The target is a response regulator transcription factor from Noviherbaspirillum.

Target sequence: MRIAFHTKDPDLAEAIRETLSAKGYDCVQLERSRTQSYQDVQICLIDWQAHGNSSPQTMLQQLRRQSPSMPVLALTERNRIEEALAALAAGASDYLVKPIRRNELVLRSEVLLRNAYPERYTQDLAVYGPYCFELRSGRITRDGATLDLTQKEFELALLLFRHLDRPLSRAFIRDAVWSGELEMPSRTMDTHVSRVRSKLGLHPENGFRLAPVYSYGYRLEQLAHPSPQ

Starting minibinder sequence: MSEEEEEKREELLRLIELLMRLQEYAYFGNVDPEEIERIIEEIKEVIRKALKKSDPETRELVRQVIKNRRERFPNFNLDEVWEVIEEEEQ

Structure prediction before any mutation:
């Protein structure tokens, strides 16, 4: 899938490109001074503070004339609720507040893509890099090879990937994965986290870290790849 | 900033957060229908408060947000929310 974005902030542009390219998306930065074509673009990110000849409202209206159904994600400033409201009123599908958190960017983009292009998700798949979760069957693959998880291990892994880079409290994890169980030993969760880490290979050498957050819960992190020197 | 303006901004923030929560629930697919109903009722309440306290420009922005969401996300049950907006136009 191809993601277009409009921003004049070079740090934001780099963060968008790095984050979404790492998830397998084809990222294109669009120039403010060109006639815009949105053919072959599945989602557009608009920096609401992008400075140029056109307002972000005008860009979105032009986009809607060419691609009425394309999802648009607005990037807005902290403490500027007026920007978020104006973006949504202009037809944006969702918004994110700067500074952009990488896991939220991926999550928001994928929610919008699934809603806009449901035929591309007819297999009920959730894909996170090399990991593919088959939501109806409870089967998971890594690079096409099946991993042998129990139902609770599958649900825990999926939850962790859906909240990549966010710390999750023990209460939140319990309510999400063990919601029908009135009493659960605390060590049950710890054992499942350990098994998920081992079975999925969630280790730093594979670009991930699944670790406790002291006195809180757990976090799955995606680590930056070392750059060639 | 006046107390009235701060209350308006808080209600608008809450509205947007509730709409985003509905969208996230649709993505995850295992959401309790009673939780969705509770969120819809809260959205209706927040809209009534926000529209009462807002200038005409802000009211039109809220109206347009709900219209766009209803049209773009038919899987959300926003018809009840739209009815509240239509009632406030009377």
């Amino acid at each position: 899938m191809r993601i277009a974005f409009h921003t004049k902030d070079p740090d934001l542009a780099e963060a968008i490109r790095e984050t979404l390219s790492a998830k397998g998306y084809d990222c294109v930065q669009l120039e403010r001074s060109r006639t815009q074509s949105y053919q072959d673009v599945q989602i557009c990110l608009i920096d609401w503070q992008a400075h140029g000849n056109s307002s972000p409202q005008t860009m979105l209206q032009q986009l809607r004339r060419q691609s009425p159904s394309m999802p648009v994600l607005a990037l807005t400033e902290r403490n500027r609720i007026e920007e978020a409201l104006a973006a949504l009123a202009a037809g944006a599908s969702d918004y994110l507040v700067k500074p952009i958190r990488r896991n939220e960017l991926v999550l928001r983009s994928e929610v919008l893509l699934r809603n806009a292009y449901p035929e591309r998700y007819t297999q009920d798949l959730a894909v996170y890099g090399p990991y593919c979760f088959e939501l109806r069957s409870g089967r998971i693959t890594r690079d096409g090879a099946t991993l042998d998880l129990t139902q609770k291990e599958f649900e825990l892994a999926l939850l962790l990937f859906r909240h990549l880079d966010r710390p999750l409290s023990r209460a939140f994890i319990r309510d999400a994965v063990w919601s029908g169980e009135l009493e659960m030993p605390s060590r049950t969760m710890d054992t499942h986290v350990s098994r998920v880490r081992s079975k999925l290979g969630l280790h730093p050498e594979n670009g991930f870290r699944l670790a406790p957050v002291y006195s809180y819960g757990y976090r799955l992190e995606q680590l930056a790849h070392p750059s060639p020197q | 900033m006046s107390e009235e303006e701060e209350e308006k901004r808080e209600e608008l923030l809450r509205l947007i957060e509730l709409l985003m929560r509905l969208q996230e629930y649709a993505y995850f697919g295992n959401v309790d229908p009673e939780e969705i109903e509770r969120i819809i009722e809260e959205i209706k309440e927040v809209i009534r408060k926000a529209l009462k306290k807002s200038d005409p420009e802000t009211r039109e922005l809220v109206r347009q947000v709900i219209k766009n969401r209803r049209e773009r996300f038919p899987n959300f049950n926003l018809d009840e929310v739209w009815e509240v907006i239509e009632e406030e136009e009377q």

All structures and effects on binding are computed estimates, untested by experiment.

## Candidate 1: R72V+F73Q

For the R72V+F73Q variant, predicted affinity declines. Valine removes a like-charge encounter between binder R72, in helix 3, and target R64, but also gives up a hydrogen bond to target S93. Loop position 73 makes no lasting contact in either form. The pose moves, and neither mutation can be blamed alone. The starting design remains the parent.

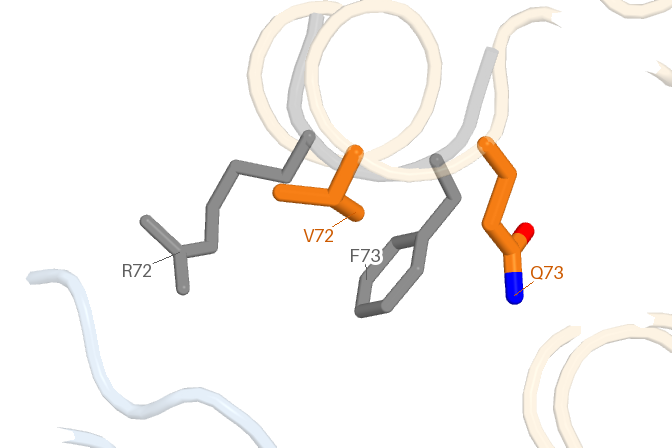
R72V+F73Q, with the old binder laid onto the new pose: old side chains are gray and new ones orange, while target residues, blue in other close-ups, are too distant to draw. Only one of the repeated predictions is pictured each time, with dashes for its possible hydrogen bonds; the discussion ignores those that don't recur across predictions.

## Candidate 2: L61F+F73L

Predicted binding after L61F+F73L is greatly reduced. In the parent, L61 of helix 3 rests against target L85 and A89, while loop residue F73 has no regular partner. The variant cannot be placed reliably, so its contacts are unknown. A rigid ring may fit poorly at position 61, although F73L could also contribute. Both are discarded.

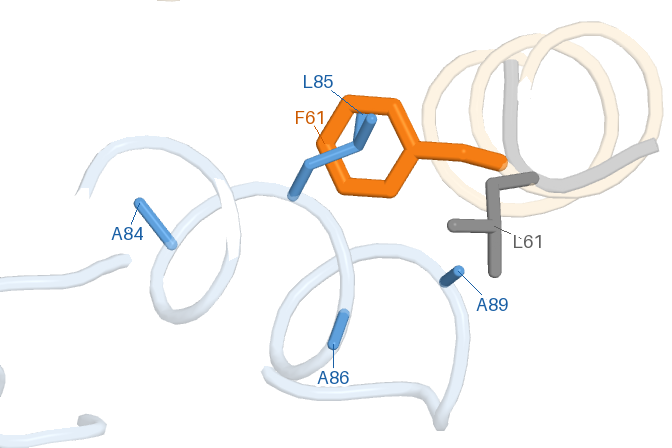
L61F laid onto the parent's pose, beside target A84, L85, A86 and A89.

## Candidate 3: E24S+R69Q

Computed affinity following E24S+R69Q turns out lower. Binder E24, in helix 1, grazes target R108, and binder R69, in helix 3, hydrogen-bonds to the backbone of target S93. Neither shorter replacement holds a contact. As the binder shifts, its R9, I16 and Y27 each lose some packing, which may outweigh gains at its L12 and V65. The parent stays.

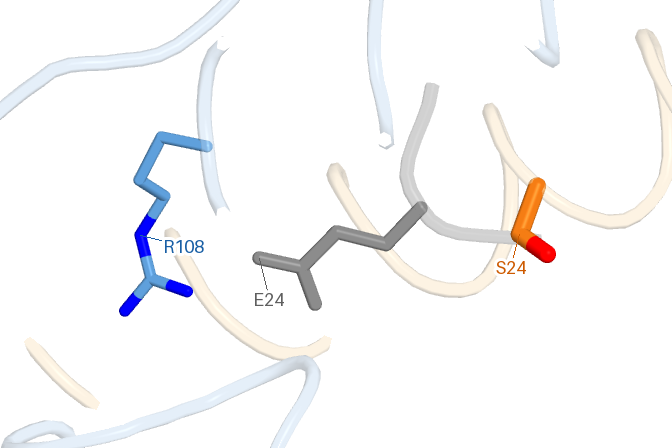
E24S beside target R108.

## Candidate 4: L13R+D32Y

For the L13R+D32Y variant, modeled affinity improves. In helix 1, R13 lies against target I81 as leucine did, plausibly using the nonpolar stem of arginine. In the loop, Y32 brushes target D165, where aspartate had no lasting contact. Removing negative charge near that acidic residue may help, but the pose also changes and neither mutation is tested alone. This candidate becomes the parent.

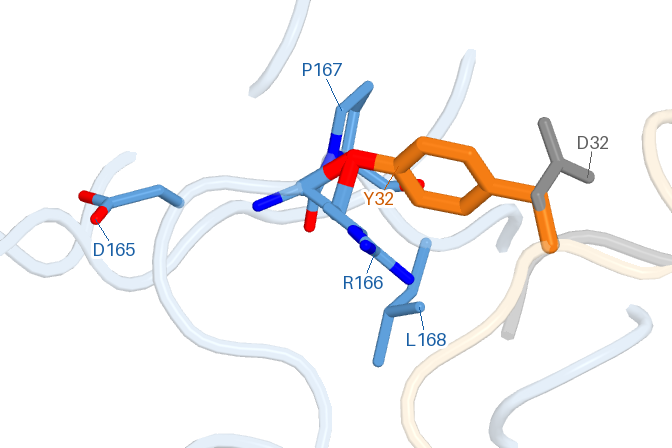
D32Y near target D165, R166, P167 and L168, with the old binder laid onto the new pose.

## Candidate 5: R69F

Predicted binding after R69F is greatly improved. This helix 3 position loses its hydrogen bond to the backbone of target S93, and binder R72 loses its bond to the same residue. Phenylalanine finds no consistent partner, so the contacts do not explain the gain; the ring may act indirectly, through the altered pose. R69F is carried forward.

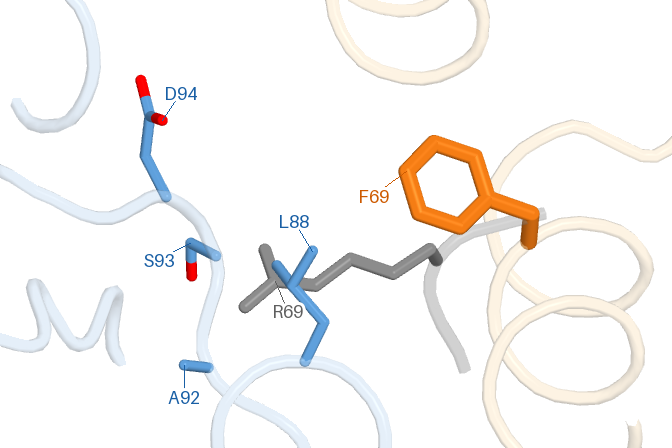
R69F beside target L88, A92, S93 and D94.

## Candidate 6: Q64R

Computed affinity following Q64R turns out essentially unchanged. At this helix 3 position both side chains lean on target A89, suggesting that either stem serves. With a shift in pose, binder R72 meets target S93 while binder L61 leaves target A86. The mutation is not kept.

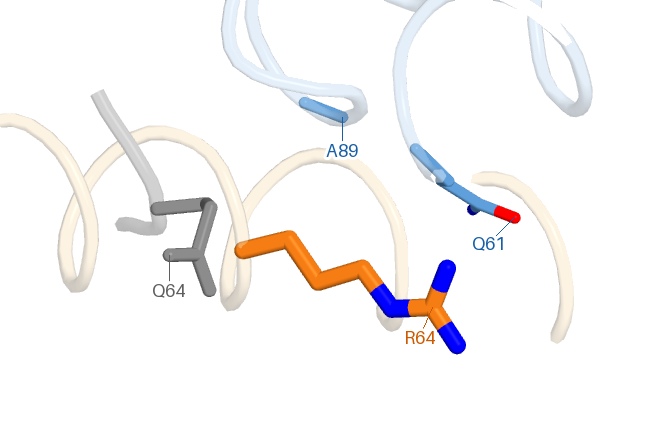
Q64R beside target Q61 and A89.

## Candidate 7: T58I

For the T58I variant, predicted affinity holds steady. Threonine and isoleucine alike only skim target L85 from helix 3, so the added hydrophobic surface probably buries little. The parent keeps T58.

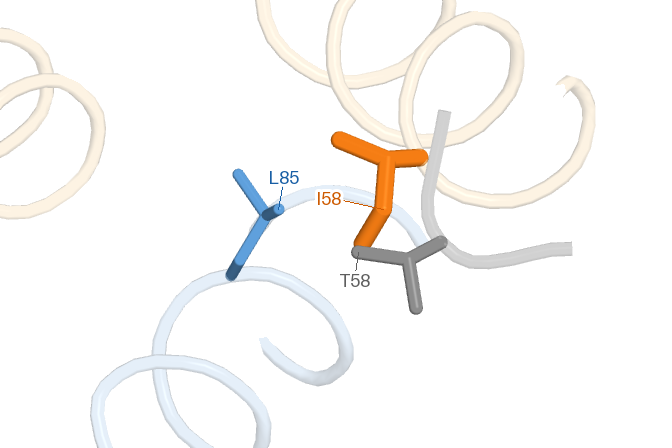
T58I beside target L85.

## Candidate 8: I16R+N68S

Modeled binding after I16R+N68S is sharply reduced. Binder I16, in helix 1, nestles among target I81, A84, L85, L88 and Y95; arginine retains only Y95. In helix 3, N68 hydrogen-bonds to the backbone of target L88 and A89, whereas serine scarcely reaches L88. Binder L61 and V62 also lose packing as the pose moves. Charge in a nonpolar patch and broken hydrogen bonds are both plausible causes. The pair is dropped.

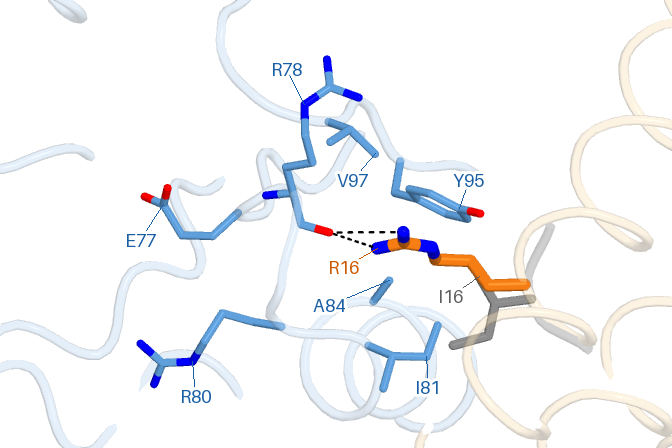
I16R near target residues including I81, A84 and Y95, with the old binder laid onto the new pose.

## Candidate 9: A26K+Y27A

Predicted affinity following A26K+Y27A turns out higher. In helix 1, K26 reaches target N115, which alanine did not. Binder Y27 lay against target V111, L112 and N115; A27 meets V111 and R114 and forms a backbone hydrogen bond to N115. Binder Q23 also engages target V111 and N115, and binder M20 gains target D94, although binder I16 leaves target A84. Removing the ring may let the helix settle closer, but lysine could share the credit. Both pass into the new parent.

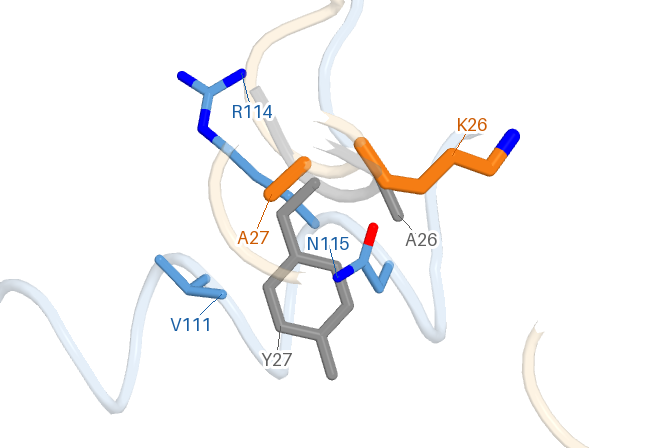
A26K+Y27A beside target V111, R114 and N115, with the old binder laid onto the new pose.

## Candidate 10: I16A+V31G

For the I16A+V31G variant, computed affinity holds steady. Binder A16 gives up target I81, L85 and L88, keeping Y95, while loop residue G31 newly grazes target Q151. Binder M20 trades target L88 for Y95 and R108, part of a rearrangement that may compensate. Bulk at position 16 thus appears dispensable in this pairing. Neither mutation is kept.

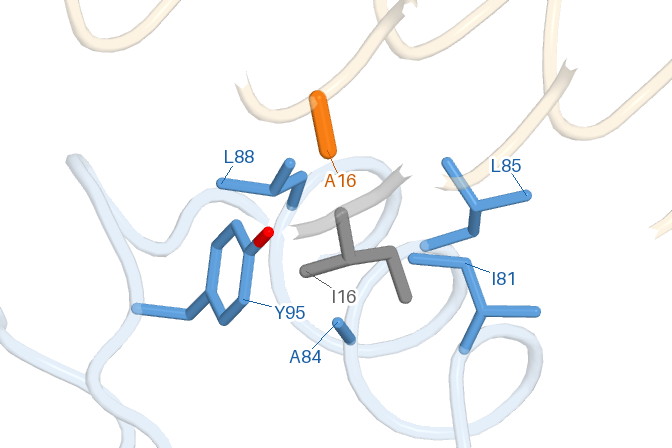
I16A beside target I81, A84, L85, L88 and Y95.

## Candidate 11: L12I+N30P

Expected binding after L12I+N30P is about the same. Isoleucine preserves the nonpolar contact between helix 1 and target L85, and proline in the loop sacrifices only a faint touch on target R162. The parent stands.

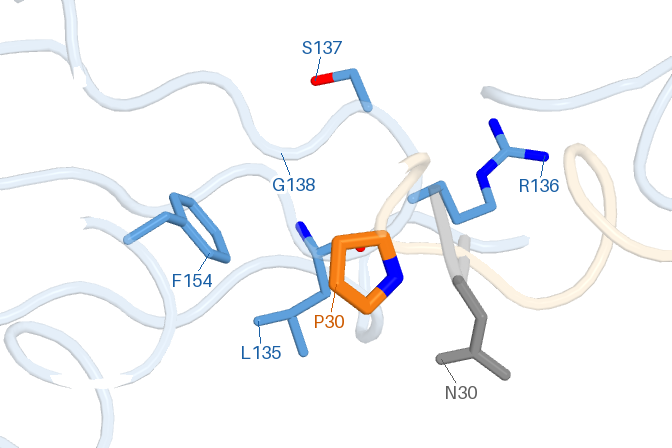
N30P near target L135, R136 and F154, with the old binder laid onto the new pose.

## Candidate 12: E34N+V62F

Modeled affinity following E34N+V62F turns out lower. In helix 2, E34 rests on target F172, a contact the shorter asparagine loses. In helix 3, F62 still meets target L85, but its neighbor L61 parts from target A86. The lost F172 contact or crowding by the ring could be responsible. Both mutations are rejected.

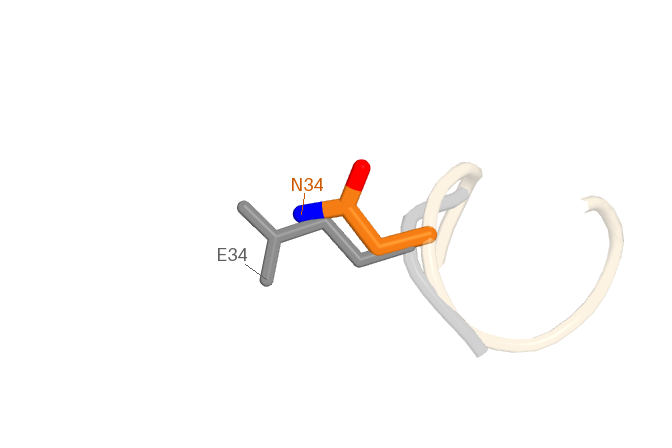
E34N, with the old binder laid onto the new pose and no target residue near enough to draw.

## Candidate 13: P33E+V62I

For the P33E+V62I variant, predicted affinity stays level. Position 33, in helix 2, has no stable target partner either way. Although the pose moves, binder I62 keeps valine's contact with target L85, as suits a similar branched side chain. The parent is retained.

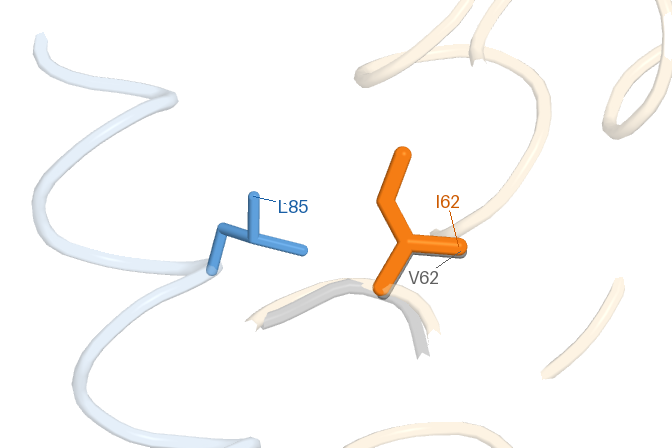
V62I beside target L85, with the old binder laid onto the new pose.

## Candidate 14: Q23L

Computed binding after Q23L is reduced. From helix 1, glutamine hydrogen-bonds to the backbone of target S93 and lies against target V111. Leucine loses both interactions in a shifted pose, leaving only the backbone hydrogen bond to target N115. The site appears to reward glutamine's reach and polar amide, and Q23 stays.

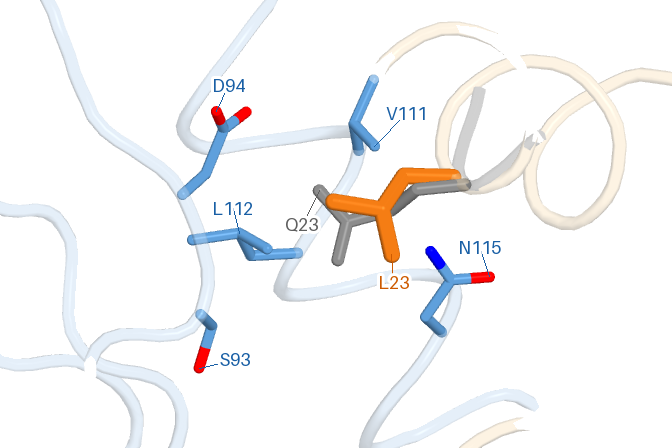
Q23L near target S93, V111 and N115, with the old binder laid onto the new pose.

## Candidate 15: L15M

Predicted affinity following L15M turns out much the same. Methionine just reaches target L85 from helix 1, where leucine made no lasting contact. The binder shifts, its L12 leaving target L85 and its L61 leaving target A86, at no evident net cost. L15M is not adopted.

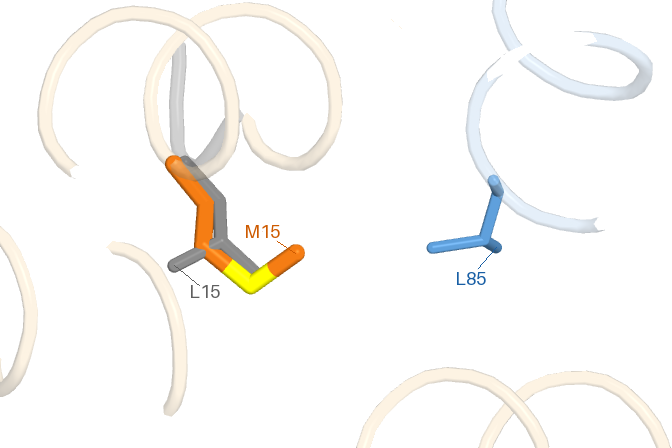
L15M beside target L85, with the old binder laid onto the new pose.

## What the predictions favor

The best design is candidate 9, carrying L13R+A26K+Y27A+D32Y+R69F. Its interface is confidently modeled, and its predicted binding is far better than that of the starting design.

Final sequence: MSEEEEEKREELRRLIELLMRLQEYKAFGNVYPEEIERIIEEIKEVIRKALKKSDPETRELVRQVIKNFRERFPNFNLDEVWEVIEEEEQ

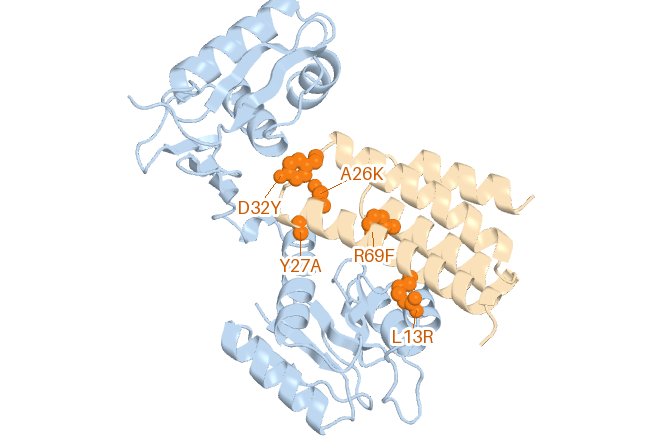
The final complex, with the target pale blue, the binder pale orange and side chains that differ from the start as orange spheres.

The predictions favor aliphatic side chains at binder positions 12, 16, 20, 61, 62 and 65, covering target I81, L85, L88 and A89. Around this patch, binder R9 pairs with target E82, while binder Q23, N68 and R72 offer polar groups to the target backbone. Along target V111, R114 and N115, the preferred binder combines a long K26 with a small A27, next to the broadly packed ring of F28. Binder Y32 and E34 extend the interface to target H163 and F172. Phenylalanine at binder position 69 gives the clearest single predicted gain, despite lacking a consistent contact.

The models disfavor leucine in place of Q23. On the less direct evidence of paired mutations, they also discourage arginine at 16, phenylalanine at 61 or 62, and shortening binder E24, E34, N68 or R72.